# Side-chain changes in a minibinder against DNA polymerase III subunit chi

The binder covers a patch of helices and loops on DNA polymerase III subunit chi from an unclassified Oleiphilus. The patch offers a tryptophan, a phenylalanine and prolines to pack against, with polar and charged groups around them.

Target sequence: MPRIDLYLLNEANFSEQIAFCCRLTEKALQQHSRIHIQTVDAIQNEALNSALWTFKLESFIPHSLGQNESESKTAPVIIDDKPLKSSLQKDDSLLILLRKQLPERLEDFSRLCLIIPNIEIEIQDARTLYKQLKSLGHEVHIHDLRKA

Starting binder, 68 residues: MLSLLEFAELRKKKLKKDNPDWEVDLFPNPYHNGILAHAVEEGKPVLTLLIMRDEDGEFVVIEKEYPQ

This is the structural model for those sequences.
């Protein structure tokens, strides 16, 4: 069973969700052989692709879009809005999930990270997902980053 | 007169020669003139190079090492 981390952001916008995703990816690259970032659509693919190159003056995050078959074979970070290909799975992989649907096989990952903007409907969806994961026996770690 | 990509390929070859067990791949930056060379040993990251040109057109290489 993967470790599940749920981050509840202080900011009520999706641009900070992307920014947090970049920082999480950079840190996680030190701990995981492969990082998959599953986005909601092709627009978010491009926004995240651009952000990973530009969120720091000197970005050191090698990454690829999942549609680039040659780069994605060796890239430590893969961005895709499509279902993950089994040929790209590795035993020590992290999934960062930006969409609301869980992957069909949670056991394919050693860790799952959810990033929730401080938006009421997103928080309600996250609560529903949290209850489902707990009822299935997963250990869910909540990181509430909202300021009092 | 070497292009940025030709220089990055030479650096990749040098890394592989000096470290035969490393797998090294290049990831060009589509938004800047820069290329990442990423080295992996037995599936674990060991080194990333940022390869770019300075304002005078000279190649600059900046390294990031990973904890082992």
């Amino acid at each position: 069973m993967p470790r599940i981390d749920l981050y509840l952001l202080n900011e009520a916008n999706f641009s900070e969700q992307i920014a947090f995703c970049c920082r999480l990816t950079e840190k996680a690259l030190q701990q995981h052989s492969r990082i998959h970032i599953q986005t909601v659509d092709a627009i978010q693919n491009e926004a995240l692709n651009s952000a990973l190159w530009t969120f720091k003056l000197e970005s050191f995050i090698p990454h690829s879009l999942g549609q680039n078959e040659s780069e994605s074979k060796t890239a430590p970070v893969i961005i895709d809005d499509k279902p993950l290909k089994s040929s790209l799975q590795k035993d020590d992989s992290l999934l960062i999930l930006l969409r609301k649907q869980l992957p069909e096989r949670l056991e394919d990952f050693s860790r799952l990270c959810l990033i929730i903007p401080n938006i009421e409907i997103e928080i309600q969806d996250a609560r529903t997902l949290y209850k489902q994961l707990k009822s299935l026996g997963h250990e869910v770690h909540i990181h509430d980053l909202r300021k009092a | 007169m070497l292009s940025l990509l030709e220089f990055a390929e030479l650096r990749k070859k040098k890394l592989k020669k000096d470290n035969p067990d490393w797998e090294v791949d290049l990831f060009p930056n589509p938004y800047h003139n820069g290329i990442l060379a990423h080295a992996v040993e037995e599936g674990k990251p060991v080194l990333t190079l940022l390869i770019m040109r300075d304002e005078d057109g000279e190649f600059v290489v900046i390294e990031k090492e990973y904890p082992q």

The binder lays a four-stranded sheet over target Phe60 and Pro62, while the loop after its first strand meets target Trp53. All structures and effects on binding described here are computed, not measured.

## H32R

Binder His32, in the loop after the first strand, only grazes target Thr54. Arginine here is predicted to be helpful, and the mutant becomes the running best. Arg32 hydrogen-bonds to the backbone of target Trp53 and lies against Leu57, probably because its longer side chain reaches groups that histidine cannot.

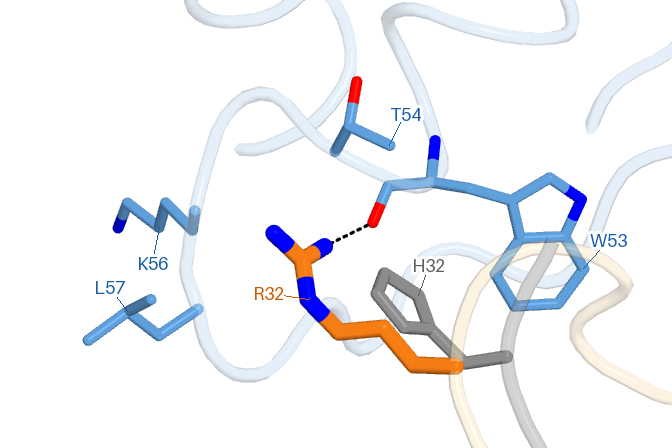
H32R, with the old side chain in gray, the new one in orange, and target Trp53, Thr54, Lys56 and Leu57 in blue. In every panel, a dashed line is a polar contact in that particular model; a bond that most other predictions lack is treated as absent in the text.

## I35Y

Binder Ile35, on the second strand, has no stable contact with the target. The tyrosine mutant is a poorer predicted binder and is set aside. Tyr35 finds no partner either, and binder Asp25 and Arg32 lose hydrogen bonds to the target, so any effect is presumably indirect.

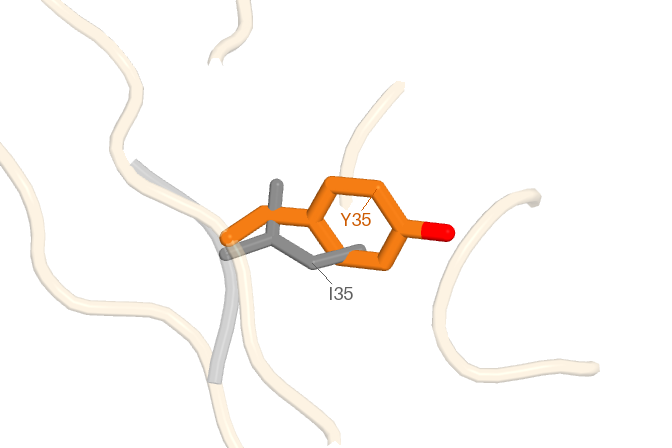
I35Y, with no target residue near enough to draw.

## P30M

Binder Pro30 rests against target Trp53 from the loop. Methionine is predicted to be severely damaging, so proline stays. Met30 makes no lasting contact, and neighbouring Tyr31 leaves target Thr54. The proline ring probably both fits the indole and holds the loop in shape.

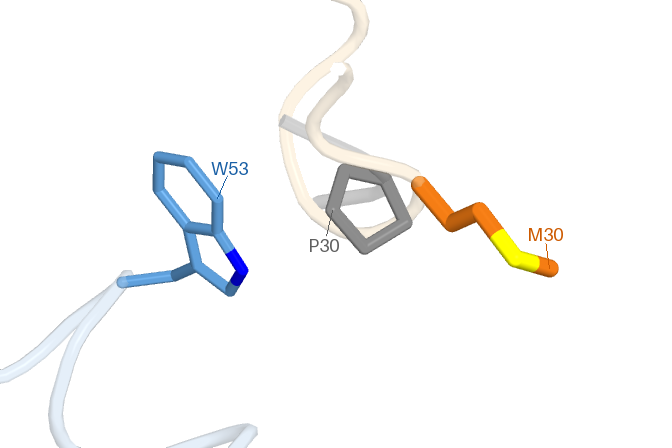
P30M beside target Trp53.

## H38Q

On the second strand, binder His38 lies against target Pro62 and Pro76. Glutamine gives a far poorer predicted binder and is dropped. The mutant cannot be placed reliably on the target, so its contacts are unknown. A flat ring may suit these prolines better than a flexible amide does.

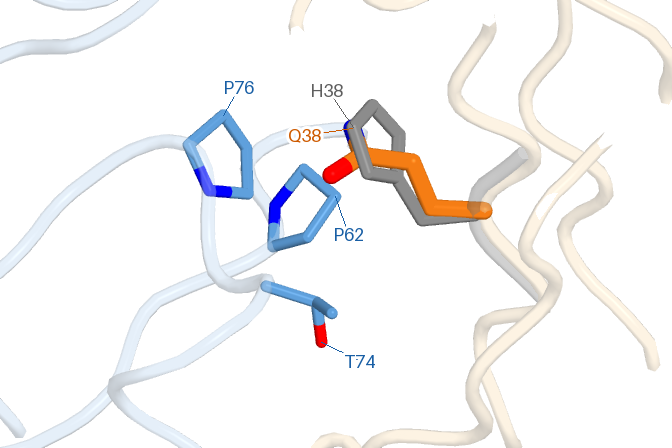
H38Q, laid onto the earlier design's pose, with target Pro62, Thr74 and Pro76.

## K44Y

Binder Lys44, on the third strand, just brushes target Ser33. Tyrosine is predicted to be tolerated without benefit, and the running best stands. Tyr44 packs against target His32 and Asp92 and hydrogen-bonds to the latter. Binder Asp25 and Arg32 meanwhile lose hydrogen bonds, which may cancel the gain.

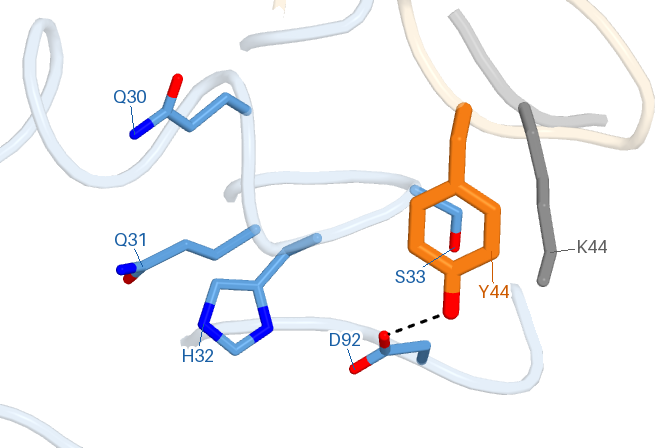
K44Y with target Gln30, Gln31, His32, Ser33 and Asp92.

## I62R

Binder Ile62, on the fourth strand, touches target Phe60. The change to arginine is predicted to be advantageous and is carried forward. Arg62 still meets Phe60 and adds packing and a salt bridge with target Glu58. A hydrocarbon stem with a positive tip seems well matched to an aromatic ring beside an acid.

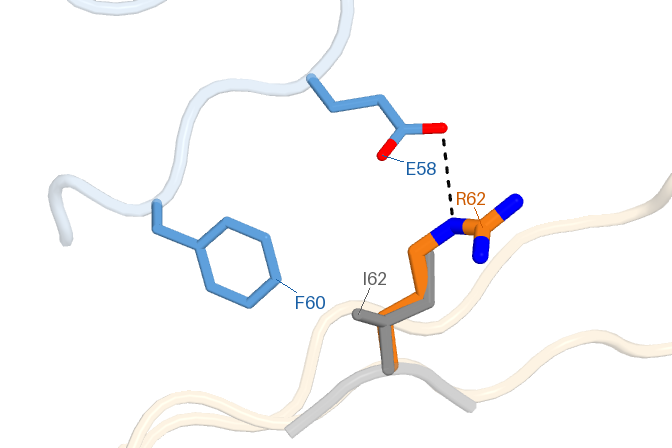
I62R with target Glu58 and Phe60.

## E42D

Binder Glu42 sits in the loop between the second and third strands, without a regular target partner. Shortening it to aspartate is predicted to be harmless but no improvement, so it is not kept. Asp42 retains the charge and likewise stays out of the interface.

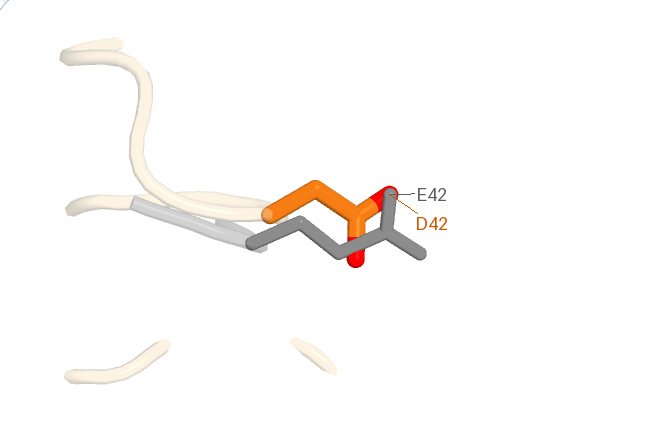
E42D, with no target residue within drawing distance.

## N29F

Binder Asn29 is another loop residue lying against target Trp53. With phenylalanine, the design is a much poorer predicted binder, and asparagine remains. Phe29 reaches target Trp53 and Phe60, but binder Phe27 comes off Trp53 and binder Arg32 off target Leu57. The bulky ring may displace its neighbours.

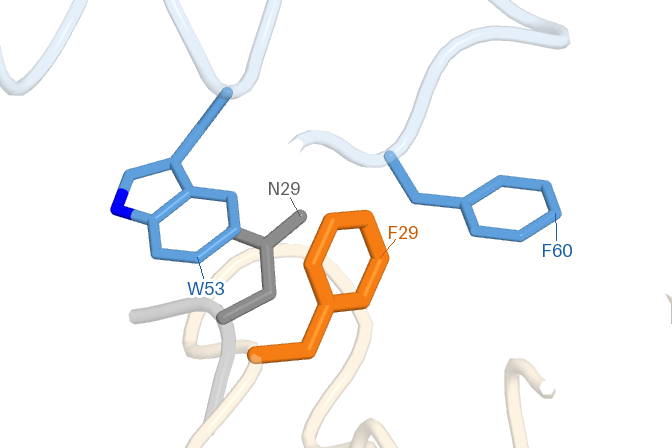
N29F with target Trp53 and Phe60.

## Y66M

In the running best, binder Tyr66 on the fourth strand lightly touches target Leu29, Gln30, Phe60 and Pro62. Methionine is predicted to be harmful and is not adopted. Met66 holds no consistent contact, and binder Thr48 loses target Phe60. The broad ring's light contacts may add up to something useful.

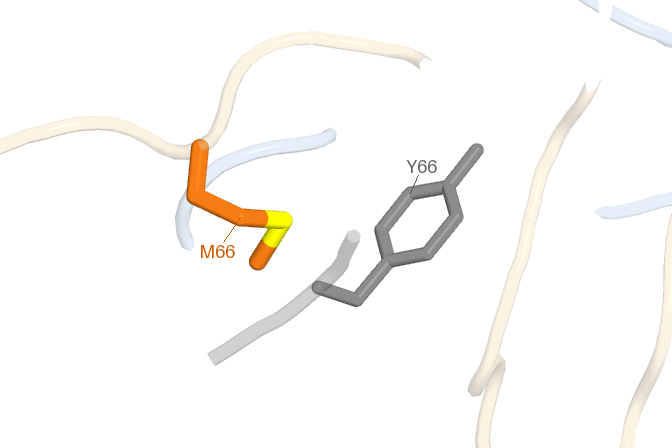
Y66M, with the old binder laid onto the new pose and no target residue close enough to draw.

## N29G

This change removes the side chain that binder Asn29 sets against target Trp53. It is predicted to be very damaging and is discarded. Gly29 hardly reaches the tryptophan, and binder Phe27 again loses it. Glycine may loosen the loop; taken with N29F, this suggests that asparagine's particular size and polarity matter.

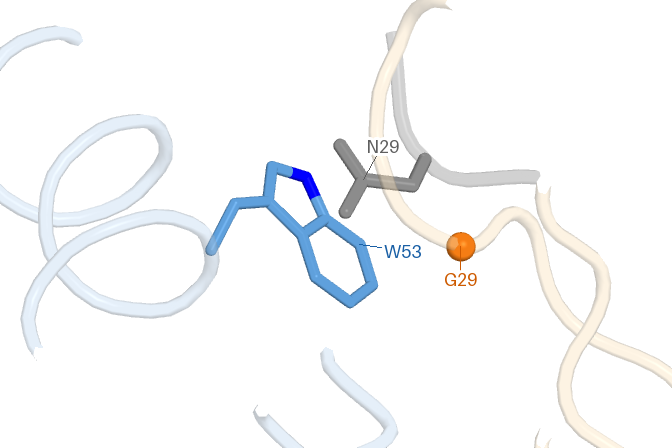
N29G beside target Trp53.

## L26V

Binder Leu26, on the first strand, makes no persistent target contact. The valine mutant is a poorer predicted binder, so leucine is retained. Val26 is also out of contact, while binder Pro67 loses target Gln30 and binder Arg32 gains target Thr54. These shifts do not readily explain the result.

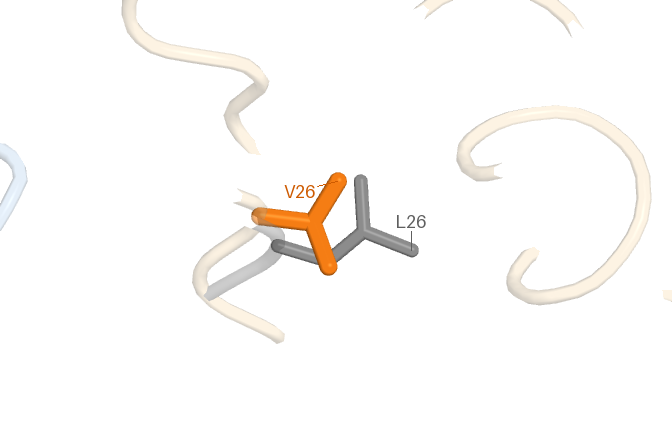
L26V, with no target residue nearby to draw.

## G43A

Binder Gly43, in the loop before the third strand, skims target Ser33. Alanine is predicted to be neutral, leaving the running best unchanged. Ala43 touches the serine just as lightly. Binder Phe27 loses target Trp53 here too, so that loss alone is unlikely to explain the Asn29 mutants.

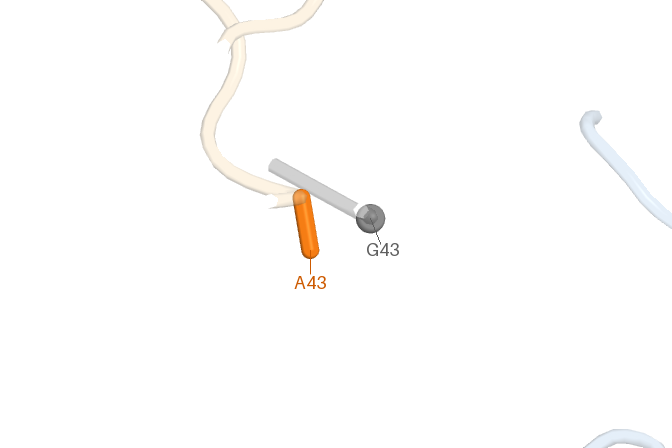
G43A, with no target residue close enough to show.

## Y66I

Isoleucine now replaces binder Tyr66, with its glancing contacts to target Leu29, Gln30, Phe60 and Pro62. The change is predicted to be damaging, and tyrosine stays. Like methionine, Ile66 has no settled target contact, which suggests that hydrophobic character cannot substitute for tyrosine's shape and reach.

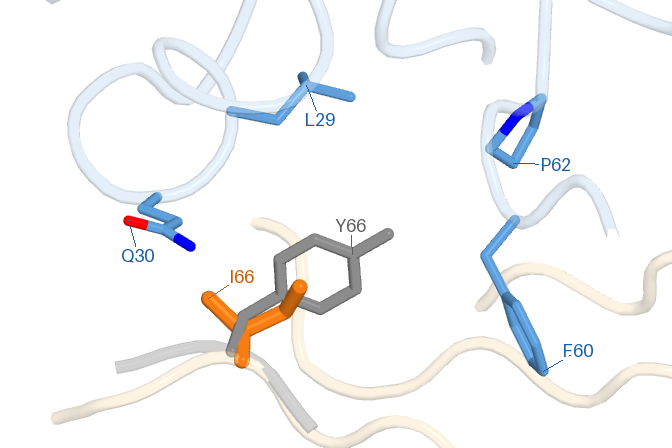
Y66I with target Leu29, Gln30, Phe60 and Pro62.

## K64L

Binder Lys64 lies against target Phe60 from the fourth strand. Leucine makes a poorer predicted binder and is left behind. Leu64 still touches Phe60, but binder Leu36, His38 and Pro45 lose target Ile61, Pro76 and Ser33, respectively. The branched side chain may alter how the sheet sits.

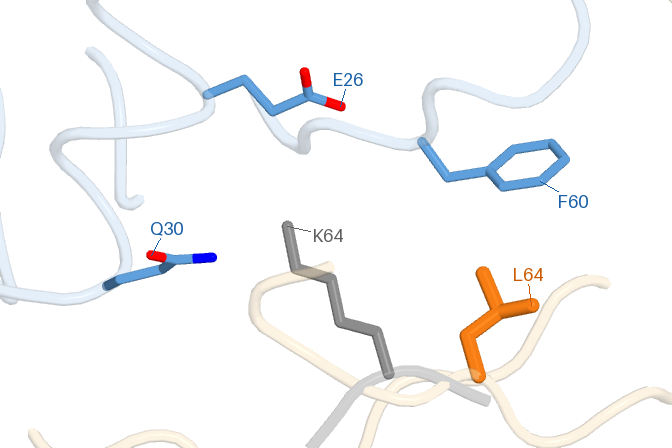
K64L with target Glu26, Gln30 and Phe60.

## P30M alongside Arg62

Binder Pro30, which contacts target Trp53, is changed to methionine again, now with Arg62 present. The change is predicted to be harmful, though less sharply than before, and is not kept. Met30 again fails to engage the target, and binder Tyr31 again loses target Thr54, consistent with proline organizing the loop.

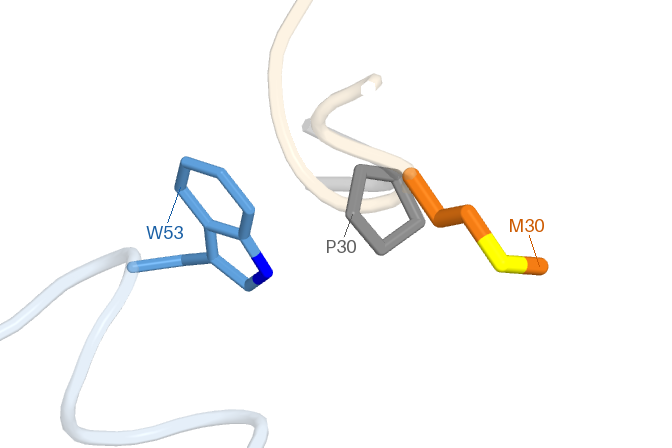
P30M in the Arg62 binder, beside target Trp53.

## G34Q

Binder Gly34, just before the second strand, has no sustained target contact. The glutamine mutant is a better predicted binder and becomes the running best. Gln34 hydrogen-bonds to the backbone of target Leu57. Binder Asn29 also gains a hydrogen bond to the backbone of target Trp53, and binder Glu23 a salt bridge with target Lys73. The new amide plausibly anchors this end of the loop.

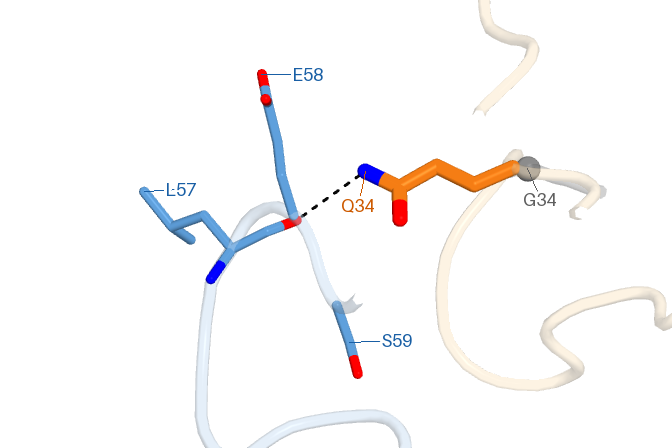
G34Q with target Leu57, Glu58 and Ser59.

## K44D

This change reverses the charge of binder Lys44, which lies at the margin of target Ser33. Aspartate is predicted to be harmless, with no gain, so lysine remains. Asp44 makes the same faint contact. With tyrosine also tolerated, the position appears to have little preference.

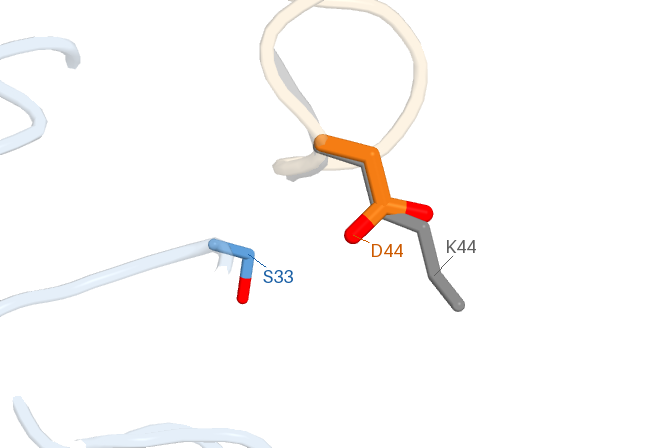
K44D beside target Ser33.

## The design with H32R, G34Q and I62R

The overall best carries these three changes. It is a far better predicted binder than the start, and its interface is modelled with confidence.

Final sequence: MLSLLEFAELRKKKLKKDNPDWEVDLFPNPYRNQILAHAVEEGKPVLTLLIMRDEDGEFVVREKEYPQ

In this complex, binder Arg32 hydrogen-bonds to the backbone of target Thr54 and Lys56 rather than Trp53. Binder Arg62 keeps its salt bridge with target Glu58 but no longer packs against Phe60.

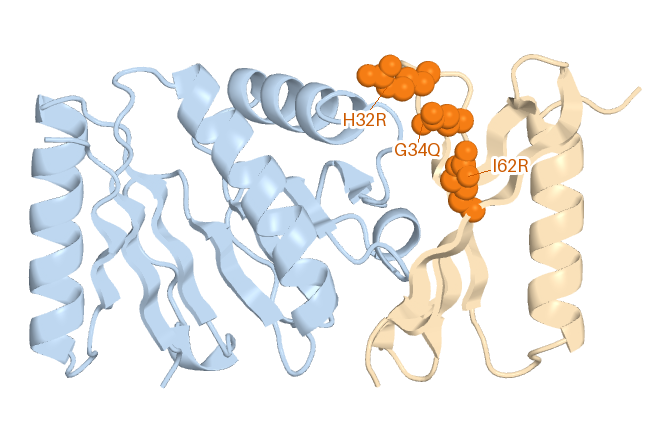
The whole final complex, with the target in pale blue, the binder in pale orange, and the side chains from H32R, G34Q and I62R as orange spheres.

## What this target wants from a binder

Around target Trp53, the predictions favor a well-shaped binder loop, with Asn29, Pro30 and Tyr31 against the tryptophan. They also favor long polar side chains, Arg32 and Gln34, that reach the adjoining target backbone.

On the binder's sheet, they favor His38 against the target prolines, tyrosine at 66, lysine at 64 along target Phe60, and arginine at 62 beside target Glu58. Binder Phe27, Leu36 and Leu50 supply hydrophobic packing in the modelled complex, although no mutant tests them directly.

The predictions argue against adding a bulky ring or removing the side chain at binder position 29, trading the rings at 30, 38 and 66 for the open chains tried, and placing leucine at 64. Binder positions 42 to 44 accept the changes tried without predicted gain. Lying outside the interface does not make a position free, however, since both L26V and I35Y are predicted to be harmful.